The target was a sulfotransferase family protein.

Target sequence: MIDFMILALPRTGTTWAANWLTTDTTLCLHDPLNNWHYDELDALESSKALGISCTGLFRFPDWVNDHPARKVILHRPIEEINADLRRLGLPDVTKECALQLGRIKGTHVFWRDLFDNPQPIYEFLLNRPFDQERHAELKQIEMQPAFAGLSYNPEAVKRLISEFQQEKQP

Starting minibinder sequence: MSLDEKRKIFEEFLRENPILAKEAVKVMETKDAKEKRNLAHIFYLQYRDTLRRLFGPDFTFEDFFRILQ

Modelled complex:
């Protein structure tokens, strides 16, 4: 069951947020739609409280708006997003995508609030005291677009589970 | 506590926690020095409370990075 969500368009800090919201007691998956359909996400098993930081779910507003997870929606100017996408050789996002994101129910913030006003976001999503020292250190780490972080990887977990079962069968 | 003793404690912890072991191996196998340091720093910050329980409340990222070397 997904407990919390960061929702955004691409190039809006979702990788950084996934690493930030992953702790000893929480696991925040980055872009889980790369591996699962949206209606499979609540069936994912985790020993930690499970969240997502996802760029594609705005396309499924009925599912998202009906979902009980705590939601923060990140906004970045579309011209900045598209400048980054062009640098990566990817197609622009449309103004319609930004409007669709704007209609999602939840707490809407500017993406820079991840860095400049993190405490309300953190405490709302995780329901735990904000760790200022940890956030300040994490801010100094340069993260690349392809840098998936140390989040839960479903294929790695499935493989590990299979390996454990084989070890128990001498 | 010597560096060798800390490495042994961390290796045993990883043996007991296979998902974390996979993440730590990804860090240790990263060849680019800047990327490796960044991944190690993220790992430290994600598991900082656990690492401080293993090695004491004053255990820093630089202490952790020395274990990985």
């Amino acid at each position: 069951m997904i407990d919390f969500m960061i929702l955004a368009l691409p190039r809006t800090g979702t990788t950084w947020a996934a690493n930030w919201l992953t702790t000893d007691t929480t696991l925040c998956l980055h872009d889980p739609l790369n591996n699962w359909h949206y209606d499979e996400l609540d069936a994912l098993e985790s020993s930690k409280a499970l969240g997502i930081s996802c760029t594609g779910l705005f396309r499924f507003p009925d599912w998202v708006n009906d979902h009980p997870a705590r939601k923060v929606i990140l906004h970045r100017p579309i011209e900045e997003i598209n400048a980054d996408l062009r640098r990566l050789g990817l197609p622009d996002v449309t103004k319609e995508c930004a409007l669709q994101l704007g209609r999602i129910k939840g707490t809407h913030v500017f993406w820079r609030d991840l860095f400049d006003n993190p405490q309300p976001i953190y405490e709302f999503l995780l329901n735990r005291p904000f760790d200022q020292e940890r956030h300040a250190e994490l801010k100094q780490i340069e993260m690349q677009p392809a840098f998936a972080g140390l989040s839960y990887n479903p294929e790695a977990v499935k493989r590990l589970i299979s390996e454990f079962q084989q070890e128990k069968q001498p | 506590m010597s560096l060798d003793e800390k490495r042994k404690i961390f290796e045993e912890f990883l043996r007991e926690n296979p998902i974390l072991a996979k993440e730590a191996v990804k860090v240790m196998e990263t060849k680019d020095a800047k990327e490796k340091r960044n991944l190690a720093h993220i790992f430290y910050l994600q598991y900082r409370d656990t690492l401080r329980r293993l090695f004491g409340p004053d255990f820093t990222f630089e202490d952790f990075f020395r274990i990985l070397q």

All structures and binding changes described here were predicted by computation, not observed in an experiment.

The first candidate carried Q46H, in the binder's third helix, and was a large predicted gain for binding. Gln46 had hydrogen-bonded to the backbone of target Asn19, rested against Thr22 and made a backbone-to-backbone hydrogen bond with Asp24. His46 kept the same partners, but the binder shifted and its Asp49 gained a backbone hydrogen bond to Asp24. The rigid imidazole ring may have seated the helix better against this target loop. The swap was carried forward.

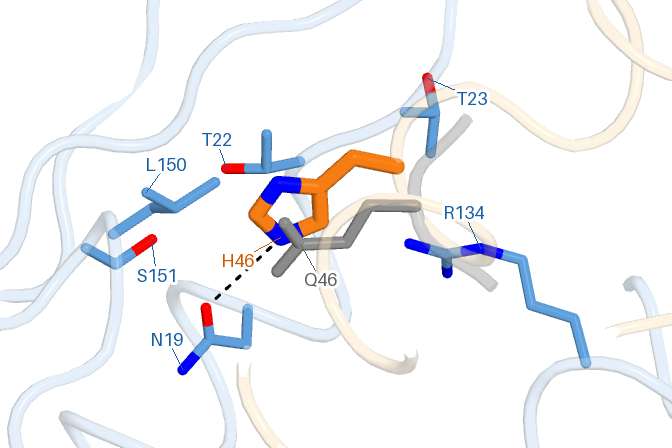
Q46H near target Asn19 and Thr22, with the old side chain gray, the new one orange and target residues blue. In every panel, a dashed line is a polar contact in that particular model; the text goes by what most predictions agree on, which may be fewer bonds.

With H46N and Y47L together, predicted binding trailed far behind that of the best design so far. The shorter Asn46 lost the hydrogen bond to target Asn19 and made one to Arg134. Next door, binder Tyr47 had hydrogen-bonded to target Lys48, whereas Leu47 only grazed Asp24. The loss could not be assigned to either swap alone.

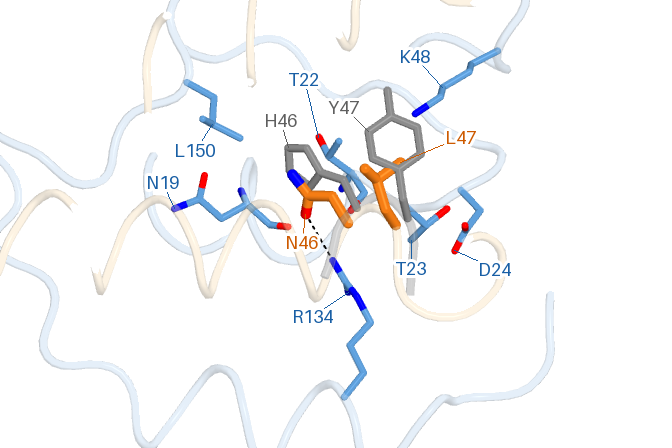
H46N and Y47L with target Asn19, Asp24, Lys48 and Arg134.

Modeling suggested that R48E, in the third helix, greatly loosened binding. Binder Arg48 had formed salt bridges with target Asp131 and Glu133. The variant could not be placed reliably on the target, so its contacts were unknown, but an acid facing this acidic patch would probably turn attraction into repulsion.

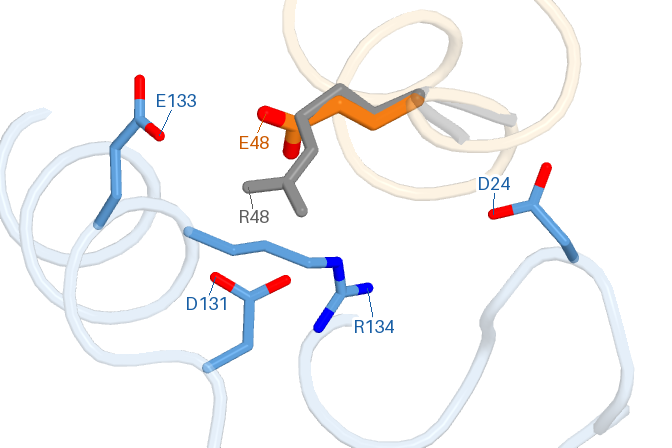
R48E laid onto the earlier pose, beside target Asp131 and Glu133.

The Y47V candidate was compared with the best design so far, and its predicted binding was judged about equivalent. Val47 gave up the tyrosine's hydrogen bond to target Lys48 and scarcely reached Asp24. That bond apparently contributed little, which hinted that H46N had been the costlier half of the earlier pair.

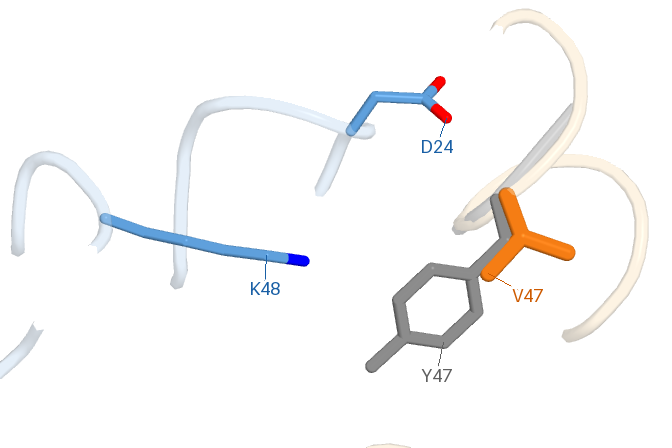
Y47V with target Asp24 and Lys48.

When I42S was introduced in the third helix, the computed verdict was severe impairment. Ile42 had nestled against target Asn19, Ile141 and Phe147, while Ser42 only brushed Ile141 and Met143. The binder shifted, its Asn38 leaving target Ile141 and its Arg48 settling against Arg134. A small polar side chain probably could not fill this largely hydrophobic site.

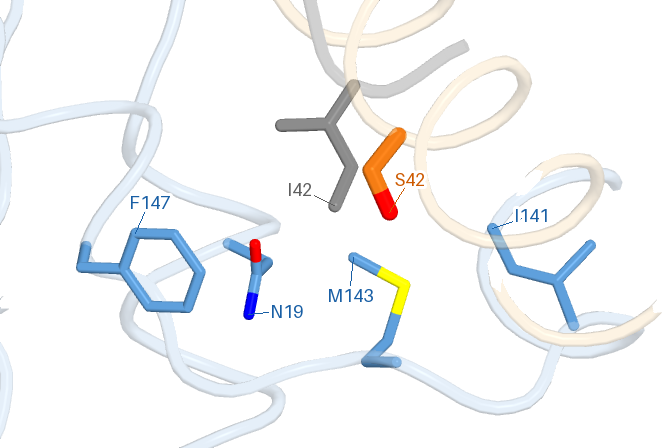
I42S among target Asn19, Ile141, Met143 and Phe147.

After D49E, further along the same helix, the predicted affinity was about the same. Binder Asp49 had lain close to the negative charges of target Asp24 and Asp131. Glu49 eased away from Asp24 while keeping the backbone hydrogen bond to it, but remained near Asp131. With the charge and backbone bond preserved, the extra length seemed to matter little.

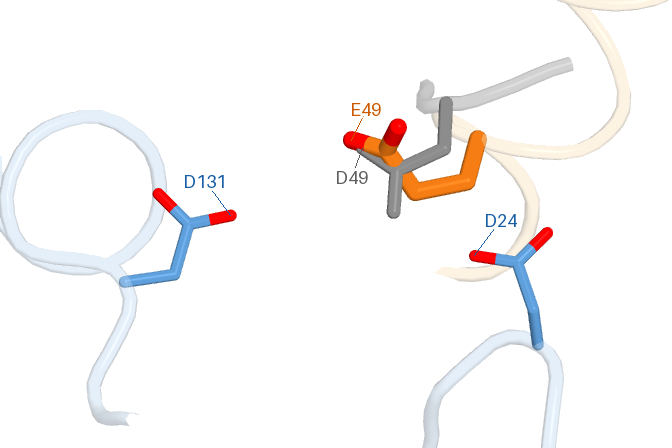
D49E with target Asp24 and Asp131.

R48A was a large predicted loss for binding. The salt bridges to target Asp131 and Glu133 disappeared, leaving Ala48 in faint contact with Asp24. Because alanine brought no repelling charge, this candidate suggested that losing the arginine was costly in itself.

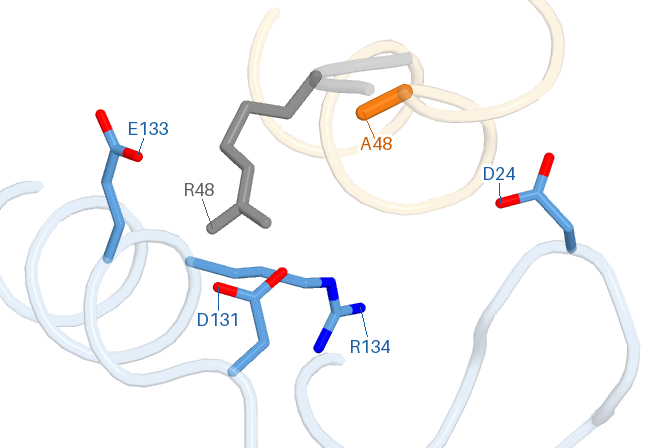
R48A with target Asp24, Asp131 and Glu133.

Computed binding by the L45R candidate fell far short of the best design so far. From the third helix, Leu45 had lain against target Arg134, Glu137 and Leu138, with a backbone hydrogen bond to Arg134. No dependable placement emerged for the variant. A long, charged side chain presumably fitted poorly where leucine had covered the target helix, even with Glu137 nearby.

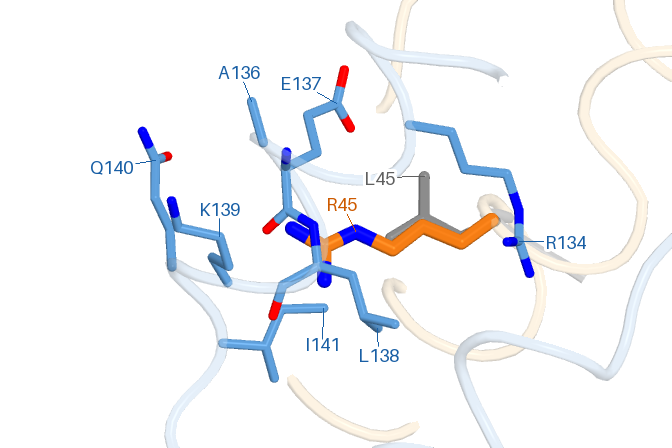
L45R laid onto the earlier pose, beside target Arg134, Glu137 and Leu138.

The modeled complex suggested that I19F and L45N together weakened binding greatly. In the binder's second helix, Phe19 kept the isoleucine's contact with target Leu160 and added Val157. Asn45 still touched Leu138, but traded packing against Arg134 and Glu137 for a hydrogen bond to Glu137. Binder His41 lost its own bond to Glu137, and binder Lys34 its salt bridge with Glu142. The missing leucine was a plausible cause, though this candidate did not separate the swaps.

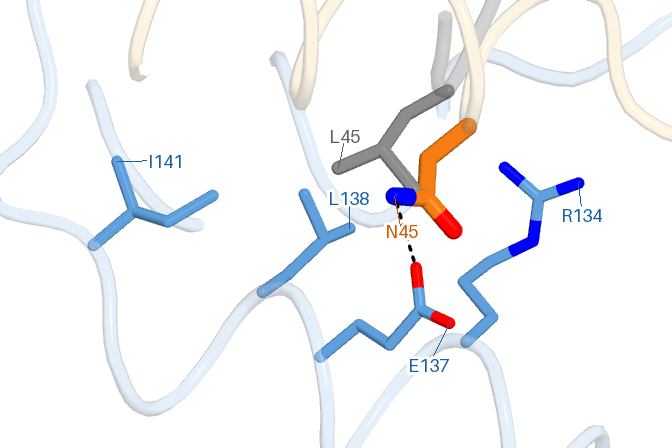
L45N with target Arg134, Glu137, Leu138 and Ile141.

A candidate combining E23A and R52Y was judged far worse in predicted binding. Glu23, in the second helix, had lacked a consistent partner, and Ala23 now touched target Phe147. In the third helix, Tyr52 found nothing to replace the arginine's salt bridge with target Glu133, and binder Arg48 lost its bridge to that residue too. Weaker charge pairing may have outweighed the new contacts, which included a hydrogen bond from binder Lys22 to the backbone of target Ser151.

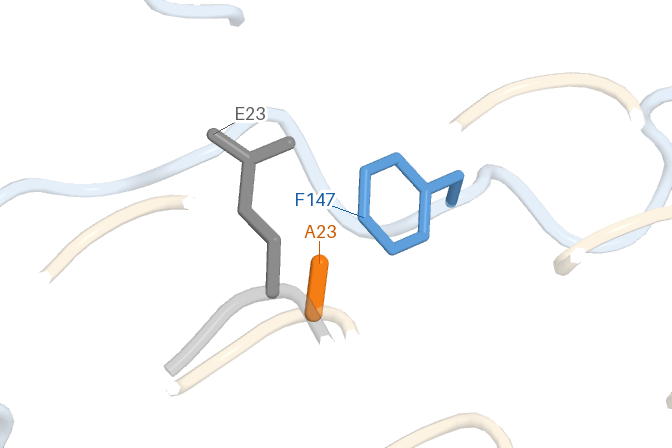
E23A beside target Phe147, with the old binder laid onto the new pose.

When K22Q and Y47N were introduced, the computed verdict was a large improvement. Binder Lys22 had held no stable contact, but Gln22 lay against target Tyr152 and hydrogen-bonded to the backbone of Asn153. More of the second helix engaged as well, with Pro18, Ala21 and Val25 meeting target Tyr152, Val157 and Ala156, respectively. Asn47 lost the tyrosine's hydrogen bond and only skimmed target Asp24 and Lys48. The contacts pointed toward the neutral amide at position 22, but neither swap was tested alone. Both were carried forward.

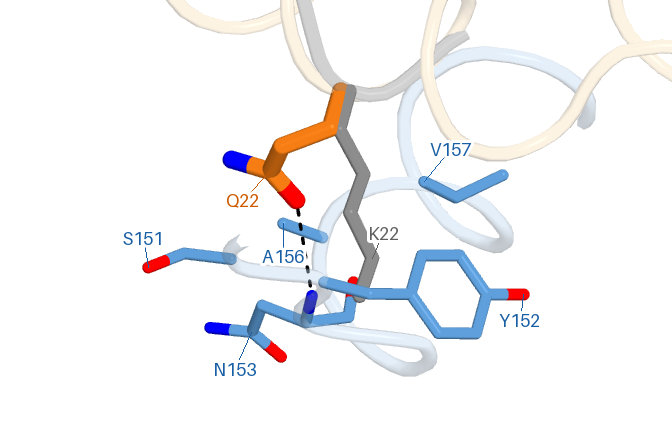
K22Q near target Tyr152, Asn153, Ala156 and Val157, with the old binder laid onto the new pose.

After F10H, in the first helix, the predicted affinity was lower. Phe10 had leaned on target Phe164, whereas His10 made no lasting contact. Binder Arg15, Ala21 and Met28 also parted from target Ile161, Val157 and Leu160. The more polar ring probably suited the hydrophobic face of this target helix less well.

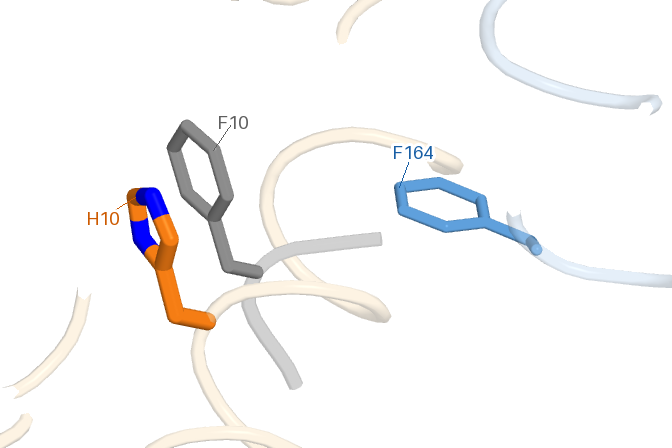
F10H with target Phe164.

The pairing of L14G and R52F was a large loss for modeled binding. Leu14, in the first helix, had lightly touched target Leu160 and Phe164, and Arg52 had bridged to Glu133. Neither replacement held a contact. The binder shifted, and its Phe10, Glu11 and Arg15 lost their packing against target Phe164 or Ile161. Glycine may have destabilized the helix while phenylalanine removed a useful charge, but their shares were unresolved.

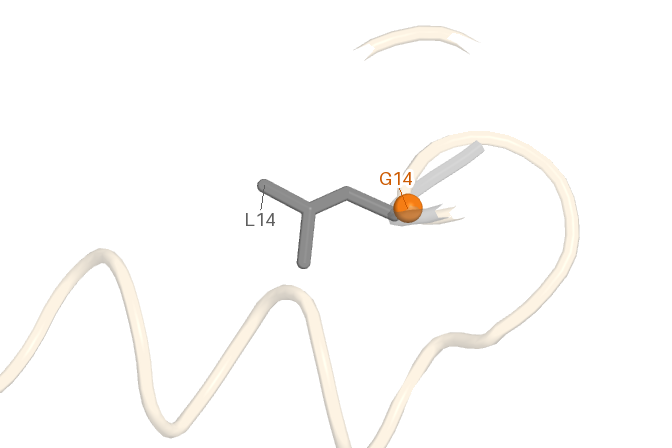
L14G, with the old binder laid onto the new pose.

Predicted binding by the E23V candidate resembled that of the best design so far. Binder Glu23, by now resting on target Phe147 and Ala148, gave way to a valine touching Phe147 and Leu150. Elsewhere, binder Phe10, Leu39 and Phe43 lost contact with target Phe164, Pro145 and Phe147, respectively, perhaps offsetting any benefit from the nonpolar side chain. The swap was not kept.

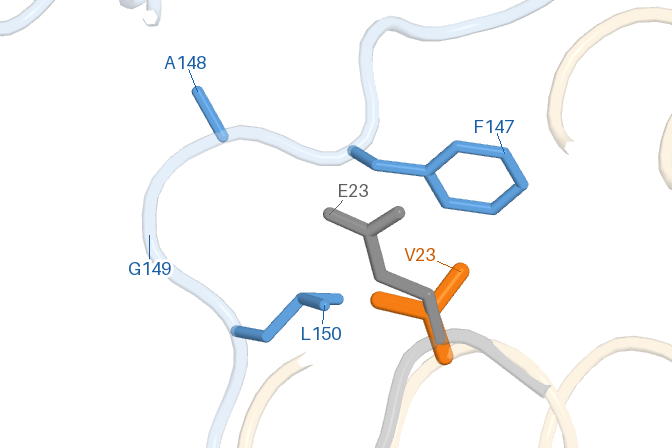
E23V with target Phe147, Ala148 and Leu150.

The modeled complex indicated that R48T loosened binding. Thr48 made a backbone hydrogen bond to target Asp24, and binder Met28 gained contact with Phe164, but the salt bridges to Asp131 and Glu133 were gone. Like glutamate and alanine, threonine lacked the long, positively charged side chain that this patch appeared to favor.

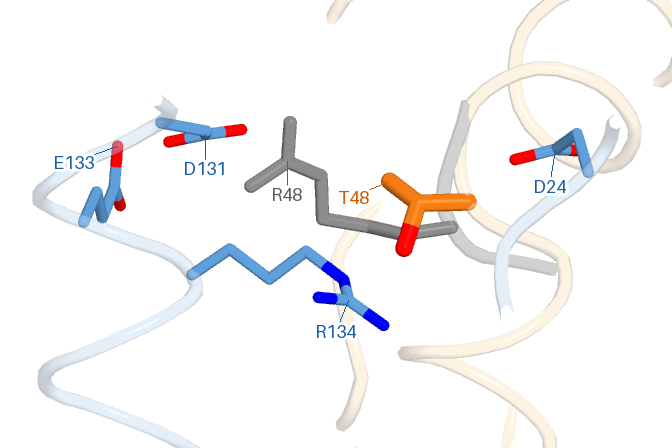
R48T with target Asp24, Asp131 and Glu133.

L45N was then assessed on its own, and its predicted binding was judged far worse. Asn45 again hydrogen-bonded to target Glu137, where leucine had packed, and it touched Arg134 and Leu138. The binder shifted, however, and its distant Phe10, Arg15 and Pro18 lost their packing on the target. Together with L45R, this suggested that a nonpolar side chain here helped seat the whole binder, a role that an added hydrogen bond could not fill.

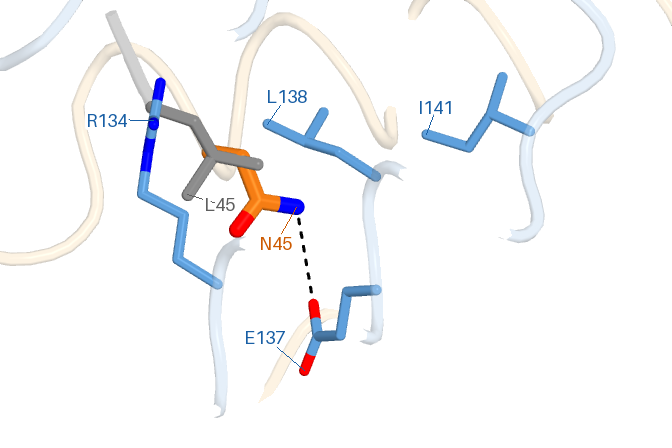
L45N beside target Arg134, Glu137 and Leu138.

With I67F, in the fourth helix, the computed verdict was impairment. Ile67 had only just reached target Phe164, and Phe67 had no regular partner. Binder Phe10, Arg15 and Pro18 came away from target Phe164, Ile161 and Tyr152. The bulkier ring may have disturbed the binder's own helix packing, though the contacts did not establish this.

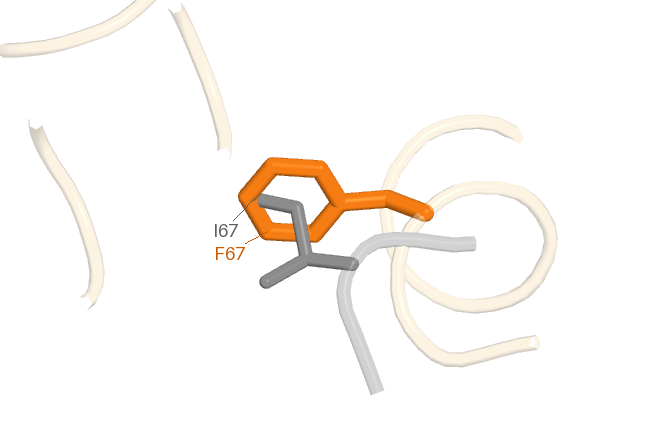
I67F in the binder.

After H46Q, which restored the starting residue, the expected affinity was lower. Gln46 kept the histidine's hydrogen bonds to target Asn19 and Asp24 and its contacts with Thr22 and Phe147, but no longer packed against Asn19. Binder Ile19 lost contact with target Tyr152, while Leu45 gained contact with Arg134. These small differences did not fully explain the result, but it agreed with the earlier preference for histidine.

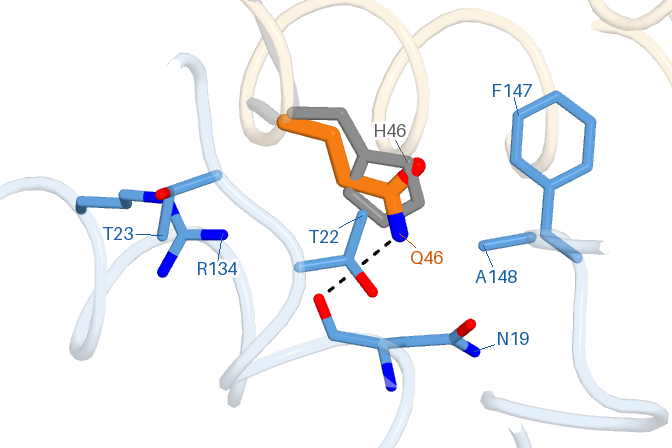
H46Q with target Asn19, Thr22 and Phe147.

E11V, in the first helix, was a predicted gain for binding. Glu11 had touched target Ile161, Phe164 and Gln165 and hydrogen-bonded to Gln165. Val11 stayed against Phe164 and Gln165, and binder Arg15 took over the hydrogen bonding. Binder Asn38 and Leu39 also met target Gln144, with Leu39 leaving Pro145. A compact nonpolar side chain probably suited the surface around Phe164 better than a charged one. The swap was kept.

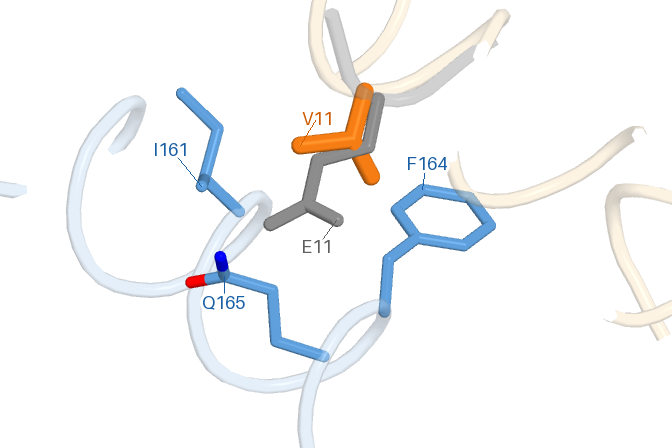
E11V with target Ile161, Phe164 and Gln165.

The best design overall carried E11V, K22Q, Q46H and Y47N. It was predicted to bind far better than the start, and its interface was modeled with confidence.

Final sequence: MSLDEKRKIFVEFLRENPILAQEAVKVMETKDAKEKRNLAHIFYLHNRDTLRRLFGPDFTFEDFFRILQ

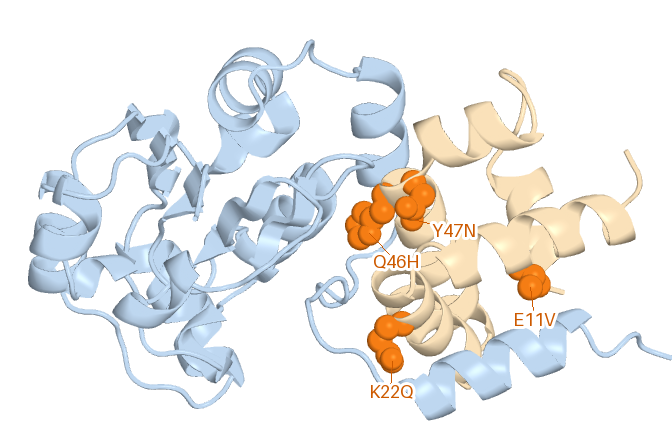
The final complex, with the target pale blue, the binder pale orange and side chains that differ from the start as orange spheres.

Against this target, the predictions favored a binder anchored by its third helix. That meant hydrophobic side chains at Ile42, against target Ile141 and Phe147, and at Leu45, against target Arg134, Glu137 and Leu138. Histidine was preferred to glutamine at position 46, beside target Asn19 and Thr22. The target's acidic Asp131 and Glu133 called for arginine at binder position 48, and probably at 52, although that position was only changed in paired swaps.

The predictions also favored close packing of the first two helices along the target from Tyr152 to Gln165, with an aromatic Phe10, a nonpolar Val11 and, probably, a neutral Gln22 able to bond to the target backbone. Binder positions 23 and 47 tolerated valine, and 49 tolerated glutamate. The changes to avoid were polar or charged replacements at the hydrophobic positions 10, 42 and 45, removal of the charge at 48, a bulky ring at 67 and, less certainly, glycine within the first helix.